Q: The target is a DUF1983 domain-containing protein, with this sequence: MKDKIYIGEVLYEVLPANTVIKIGNSTQTLYEYKNENADDVTALIDTKNFTAGYYTVVINTDGNMRISNITVIDPMAQTNRLSELQKQLDDINVIISARINNDNSQLTINNKTLIHEDLNTLMSLKNSITIQVNELKRKMKNGSTGFFKSTIHCR

The starting design is a 78-residue minibinder: HHHHSKIKNIEIKLPGTKQEIRNPIRFALEAFGYPEKVFEAIMEALKGYLDEDEIKEVEIDVEVEGEYRIRIHLRVRN

Folding the sequences together gives this model.
Amino acid sequence: MKDKIYIGEVLYEVLPANTVIKIGNSTQTLYEYKNENADDVTALIDTKNFTAGYYTVVINTDGNMRISNITVIDPMAQTNRLSELQKQLDDINVIISARINNDNSQLTINNKTLIHEDLNTLMSLKNSITIQVNELKRKMKNGSTGFFKSTIHCR
Amino acid sequence: HHHHSKIKNIEIKLPGTKQEIRNPIRFALEAFGYPEKVFEAIMEALKGYLDEDEIKEVEIDVEVEGEYRIRIHLRVRN
Repeated sequence: MKDKIYIGEVLYEVLPANTVIKIGNSTQTLYEYKNENADDVTALIDTKNFTAGYYTVVINTDGNMRISNITVIDPMAQTNRLSELQKQLDDINVIISARINNDNSQLTINNKTLIHEDLNTLMSLKNSITIQVNELKRKMKNGSTGFFKSTIHCR
Repeated sequence: HHHHSKIKNIEIKLPGTKQEIRNPIRFALEAFGYPEKVFEAIMEALKGYLDEDEIKEVEIDVEVEGEYRIRIHLRVRN
């Protein structure tokens, strides 16, 4: 088994008879399977629901334990960062529009302290976040992870 | 013979950091229902090796003699 895997990969592990595989750590179990057949079985390990982190792989055949580690990597980390930045940009735009319309008291801010900032500060934050969004989009266009997550803001 | 809880061999391939050895071993033993005393015995046997930061392979032979005795044979490779 590889020592690094990406969420969404399908892993192949040949398990002899009476072999149990378990993958996890102290906080969660990601996968477990037991070959109850008399012959070798190839386990197909679907990682789409794995959580990013550091985990232990244990393969136990009749009391012979093989212990190793894997790192699970979320290939969508850049997409998650882009969605977070776009949400911040949307929130800033709502606040700016409210200031232009002289209405500060009706804004809903998700984990933000922006409600009391002056307009110049808000415009500077908008420009900074816009630059970060454009840089990240450029990186993702040239990278192998080219997946974008669209998010509706309903808070 | 009346059981299948006997550990015959534990082979560990980890980077040589003391924390990486401890947690993987605990997970493996808990995952297969071994009592805390087995973990404590293994950690005591490894005590002198846990502070080394070189990359190592550790091979641990554990022999459980019924419910009351645990014998550990340890081989460490540099």

Where do they meet?

A: The binder's first strand pairs with the target's backbone from Gly63 to Ile67. Its first helix covers the neighboring strands, including target Val20, Lys22, Tyr54, Thr56 and Val58. All structures and binding outcomes here are computational predictions, not measurements.

Q: The first trial is E11T+P24S+F27W. Is it worth pursuing for binding?

A: Yes, it is predicted to bind far better than the start and becomes the current lead. In the binder's helix, Trp27 keeps phenylalanine's contacts, extends to target Lys22 and Ile23, and hydrogen-bonds to the target's Asn25 backbone. Ser24 adds a hydrogen bond to target Thr56, which proline only rests against. On the binder's strand, Thr11 keeps the backbone pairing but gives up a salt bridge to target Arg66. The larger ring and new hydrogen bonds plausibly help, though no substitution can be credited alone.

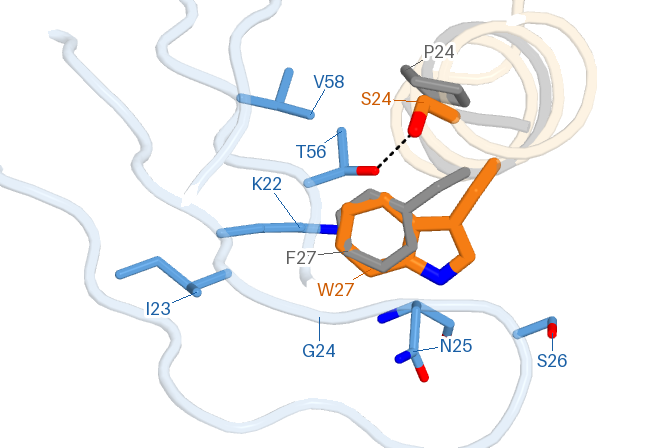
F27W and P24S near target Lys22, Asn25, Thr56 and Val58, with old side chains gray, new ones orange and target residues blue. Throughout, dashed lines are the polar contacts of just the one model drawn; some don't hold up in repeat predictions, and the text doesn't count them.

Q: Compared with the current lead, does S24L improve binding?

A: No, predicted binding declines sharply. Leucine touches target Thr56 and Asn69 but cannot make serine's hydrogen bond, and binder Leu14 loses contact with target Ile67 and Ser68. This spot on the helix seems to suit a small polar side chain.

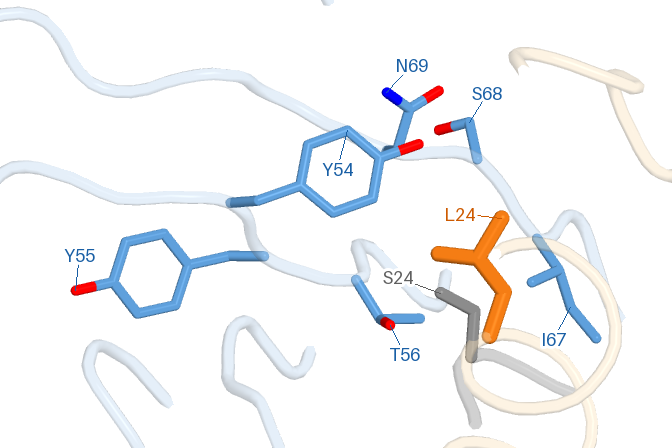
S24L near target Tyr54, Thr56, Ile67 and Asn69.

Q: Is it fair to say that N9H outperforms the current lead?

A: No, it is predicted to underperform. Histidine keeps the strand's backbone pairing with target Met65 but loses asparagine's hydrogen bonds to target Asn64, perhaps because a ring cannot match the amide's geometry. Binder Leu14 also loses its packing.

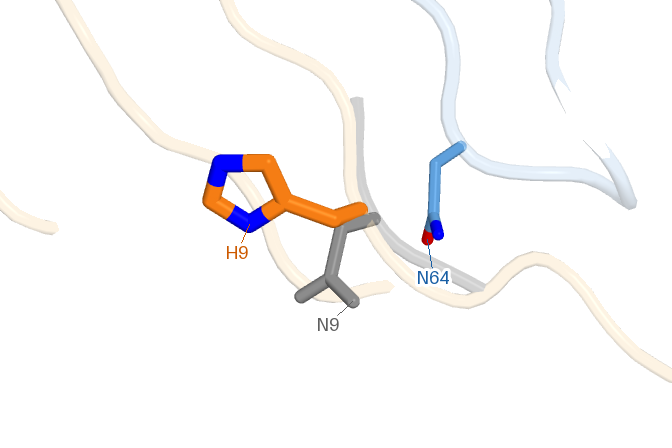
N9H beside target Asn64.

Q: Is N9M+L14Q+S24N a stronger or weaker binder than the current lead?

A: Much weaker, by prediction. Binder Met9 loses the hydrogen bonds to target Asn64. Gln14 bonds to the target's Asn69 backbone but gives up leucine's contacts with Ile67 and Ser68. Binder Asn24 bonds to target Thr56 and Asn69. The new polar contacts apparently fail to cover the losses, which include some strand pairing at binder Lys13.

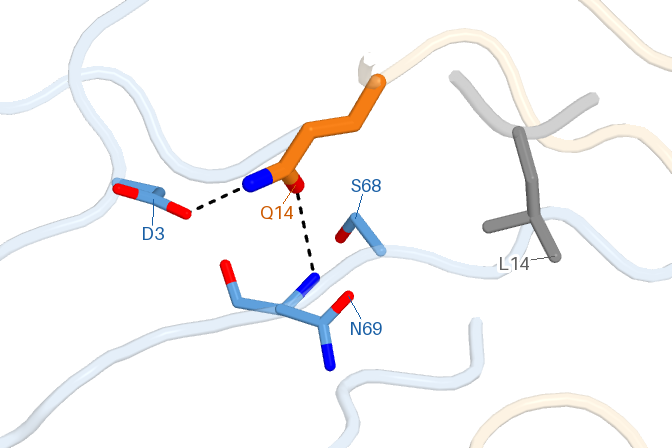
L14Q near target Asp3, Ser68 and Asn69, with the old binder laid onto the new pose.

Q: Is L14E+W27A+Y34N worth pursuing?

A: No, it is expected to bind far worse, and the pose shifts. Binder Glu14 has no stable target contact, Ala27 only grazes target Thr56 where tryptophan covers a broad patch, and Asn34 in the binder's loop loses tyrosine's bond to target Gly63 and most of its contact with Met65. Removing so much nonpolar surface at once is the likely cost.

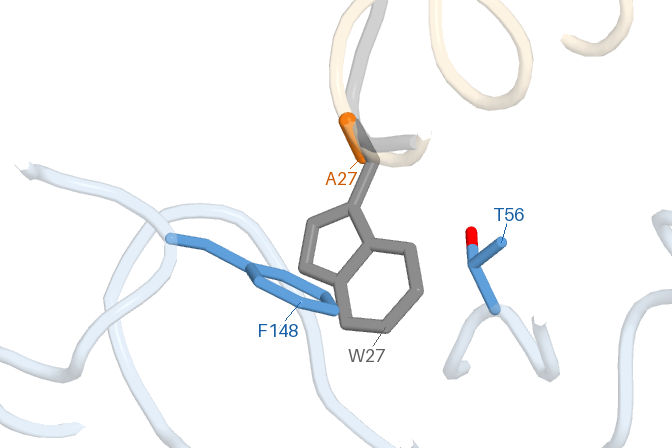
W27A with target Thr56 and Phe148, the old binder laid onto the new pose.

Q: Does N9T+K13S+S24Q improve on the current lead?

A: No, computed binding declines. Binder Thr9 keeps its backbone bonds but loses the side-chain bond to target Asn64. Ser13 still pairs with target Ile67, and Gln24 still bonds to target Thr56. The lost bond or glutamine's extra length may matter, and a new salt bridge from binder Glu57 to target Arg66 does not rescue the design.

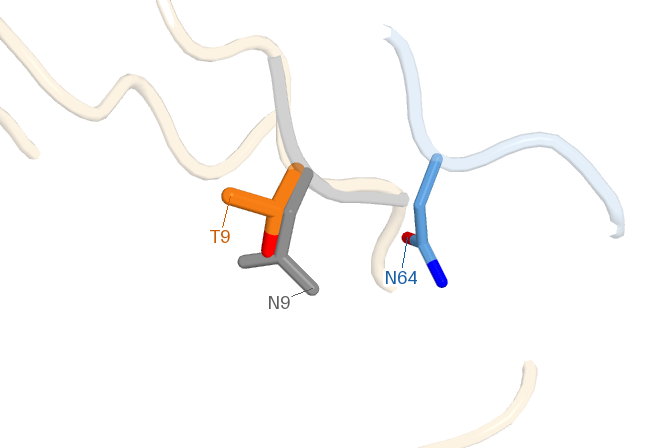
N9T beside target Asn64.

Q: Does K13R outperform the current lead?

A: No, it is predicted to underperform by a wide margin. Arginine retains the positive charge and the backbone pairing with target Ile67, so the local contacts don't explain the drop. Elsewhere, binder Asn9 loses a hydrogen bond to target Asn64, and binder Pro15 loses contact with target Asn69.

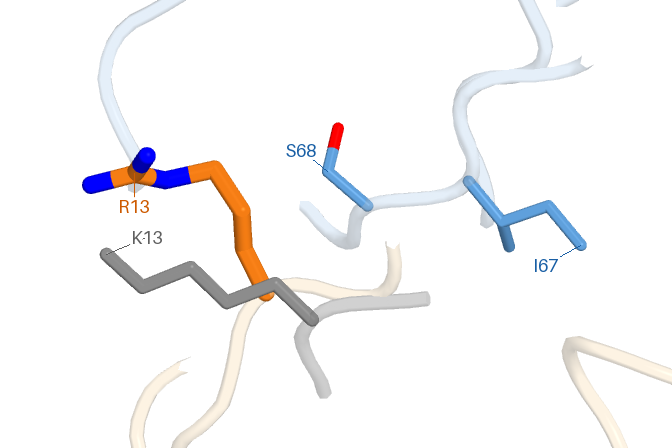
K13R beside target Ile67 and Ser68.

Q: Is K13Q+L14G+F32D stronger or weaker?

A: Far weaker in the model. Binder Phe32 lies against target Val20, Lys22, Val58, Asn60 and Met65. Aspartate trades that packing for a salt bridge to Lys22 and a hydrogen bond to Asn60, probably a poor exchange on a largely hydrophobic patch. Binder Gly14 also loses leucine's contacts, while Gln13 keeps the pairing, so the blame cannot be assigned to one position.

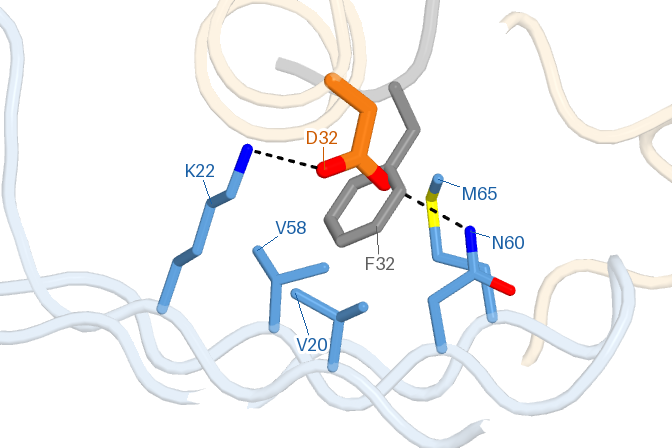
F32D among target Val20, Lys22, Val58, Asn60 and Met65.

Q: Is N9I worth pursuing for binding?

A: No, predicted binding is far worse. Isoleucine generally suits strands and keeps the pairing with target Met65, but the hydrogen bonds to target Asn64 disappear. Histidine, methionine and threonine also lose the side-chain bond, which suggests that asparagine's amide matters here.

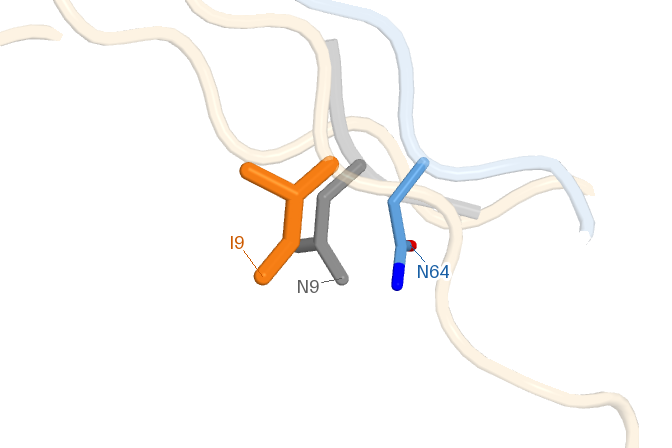
N9I beside target Asn64.

Q: Against the current lead, does I10R+A31L+F32L improve binding?

A: No, predicted binding declines steeply, and the pose is too uncertain to read contacts from. In the lead, Ile10 sits against target Met65 and Ile67, Ala31 makes a backbone hydrogen bond to target Lys22, and Phe32 covers the hydrophobic patch. A charge in place of binder Ile10 could be disruptive, but this trial doesn't isolate it.

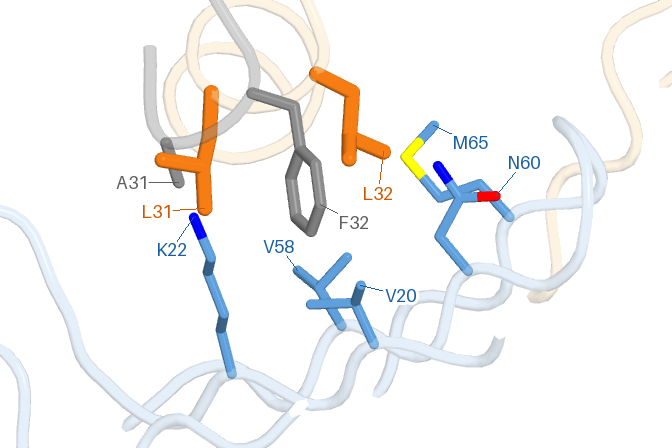
F32L and A31L with target Val20, Lys22, Val58, Asn60 and Met65.

Q: Does F32L alone outperform the current lead?

A: No, it is computed to fall far short. Leucine keeps most of phenylalanine's partners but no longer reaches target Lys22. Binder Trp27 also loses target Val58, and binder Asn9 its bonds to target Asn64. Being hydrophobic seems insufficient here, and reach or shape probably counts too.

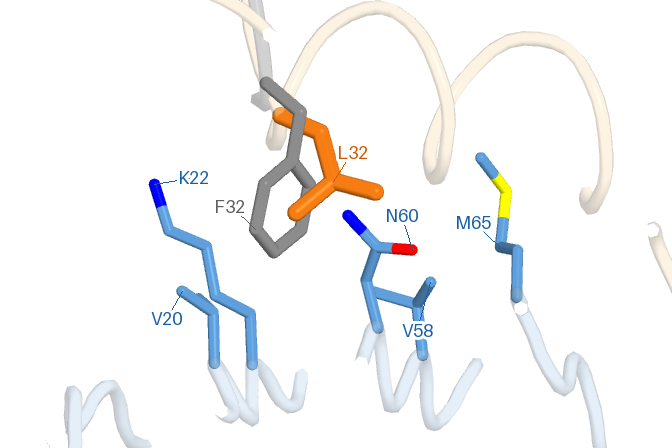
F32L among target Val20, Lys22, Val58, Asn60 and Met65.

Q: Is P15K stronger or weaker than the current lead?

A: Stronger, by prediction, so it is carried forward into a new lead. Lys15, on the binder's first strand, keeps the backbone hydrogen bond to target Tyr54 and replaces proline's packing against target Asn69 with another backbone bond. Binder Glu20 also gains contact with target Tyr54. Proline has no backbone NH and restricts the chain, so its removal may matter more than lysine's charge.

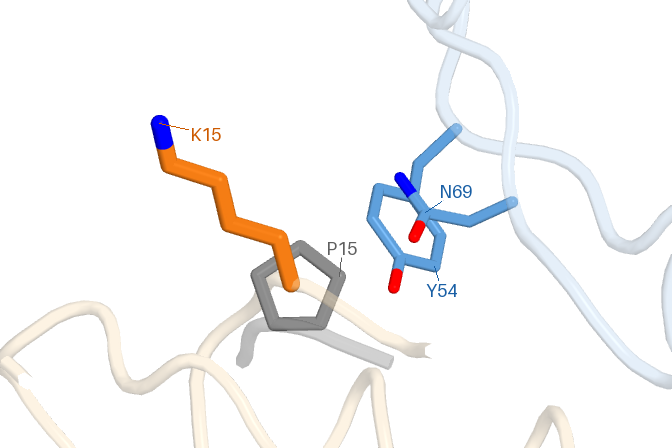
P15K beside target Tyr54 and Asn69.

Q: Is F32M worth pursuing?

A: Not for binding, which is predicted to be about unchanged, so the lead keeps Phe32. Methionine touches the same target residues as phenylalanine, including Lys22. Its long, flexible side chain may span the patch in a way that branched leucine cannot, so an aromatic ring appears unnecessary.

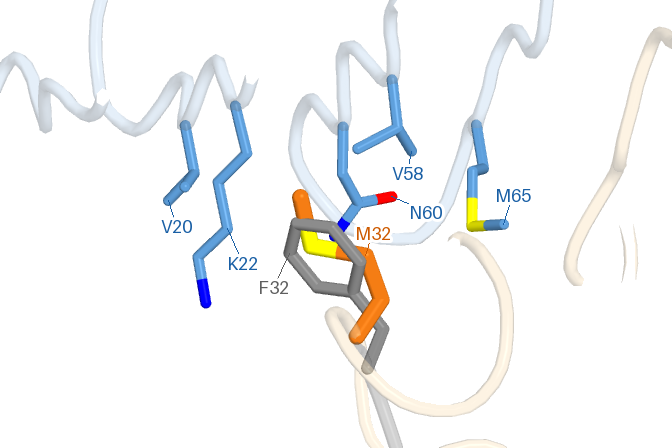
F32M among target Val20, Lys22, Val58, Asn60 and Met65.

Q: Does I12M+K13M+A31Y improve binding over the current lead?

A: No, modelled binding declines greatly. Binder Met12 and Met13 preserve the packing and pairing with target Ile67. Tyr31 leans on target Lys22, which alanine only brushes, and hydrogen-bonds to target Glu32. However, binder Trp27 loses target Ile23, and binder Phe32 loses target Lys22. The bulky tyrosine may crowd its neighbors, though either methionine could contribute.

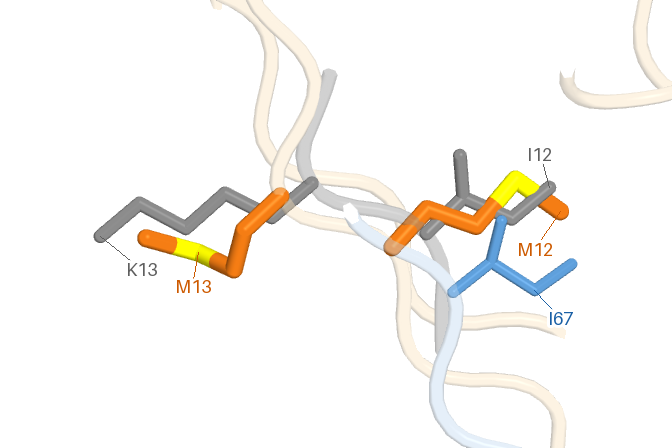
K13M and I12M beside target Ile67.

Q: Is it fair to say that K13H+E20Q+A31S outperforms the current lead?

A: No, predicted performance is on par, and the lead stays. Binder His13 keeps the pairing with target Ile67, Gln20 rests on target Tyr54 as glutamate does, and Ser31 makes fuller contact with target Lys22. The combination seems tolerated because it leaves the existing contacts in place.

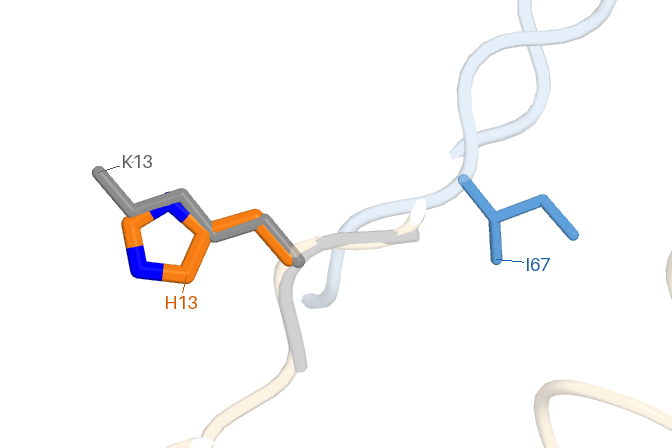
K13H beside target Ile67.

Q: Is K13H+K15Q+W27N stronger or weaker?

A: Much weaker, according to the prediction. Binder His13 and Gln15 keep their backbone bonds, but Asn27 touches only target Ser26, losing tryptophan's broad packing and its bond to target Asn25. That loss is the likeliest cause and agrees with the trial containing W27A, although neither changes position 27 alone.

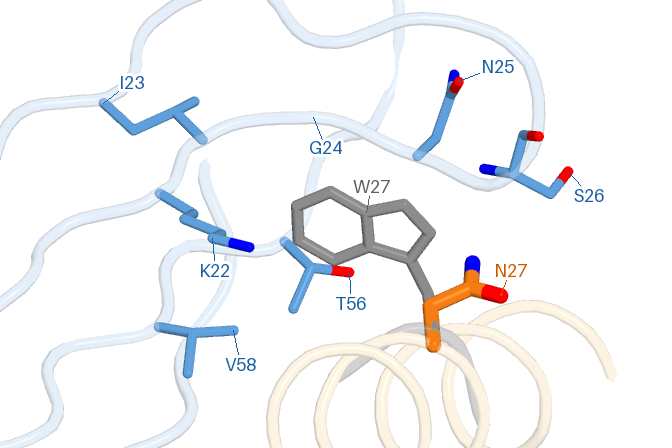
W27N near target Lys22, Asn25, Ser26, Thr56 and Val58.

Q: Which design is best overall?

A: The one carrying E11T+P15K+P24S+F27W. It is predicted to bind far better than the start, with a confidently modelled interface. Its sequence is: HHHHSKIKNITIKLKGTKQEIRNSIRWALEAFGYPEKVFEAIMEALKGYLDEDEIKEVEIDVEVEGEYRIRIHLRVRN

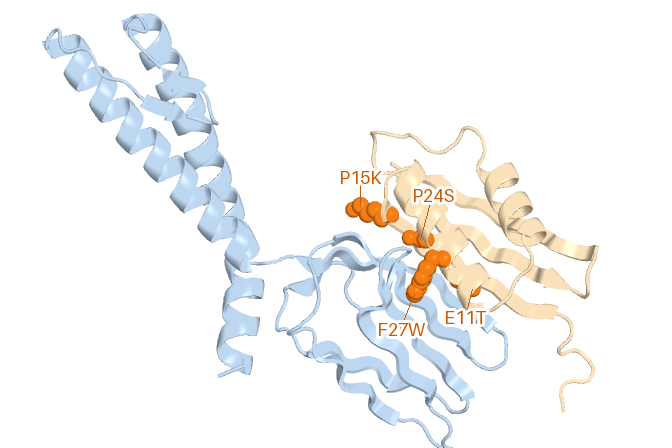
The final complex, with the target pale blue, the binder pale orange and the side chains of E11T+P15K+P24S+F27W as orange spheres.

Q: What does this target want from a binder?

A: The predictions favor a strand that pairs with target Met65 and Ile67 through binder positions 9, 11 and 13. Along it, they favor asparagine at 9 to bond with target Asn64, and hydrophobic side chains at 10, 12 and 14 around target Ile67. At 15 they prefer lysine to proline, apparently for backbone bonding to target Tyr54 and Asn69.

On the binder's helix, they favor a small hydrogen-bonding serine at 24 facing target Thr56, tryptophan at 27 across target Lys22 to Asn25, and phenylalanine or methionine at 32 over target Val20, Val58 and Met65. The best design also keeps Ala28 against target Val58 and Ile67, and Tyr34 against target Met65.

They disfavor replacing binder Asn9, leucine at 24 or 32, and arginine at 13. Less certainly, because the substitutions come in groups, they disfavor charge at 10 or 32, loss of leucine at 14, a small residue at 27 and bulk at 31. Designs that gain polar contacts while giving up hydrophobic packing are repeatedly predicted to bind worse.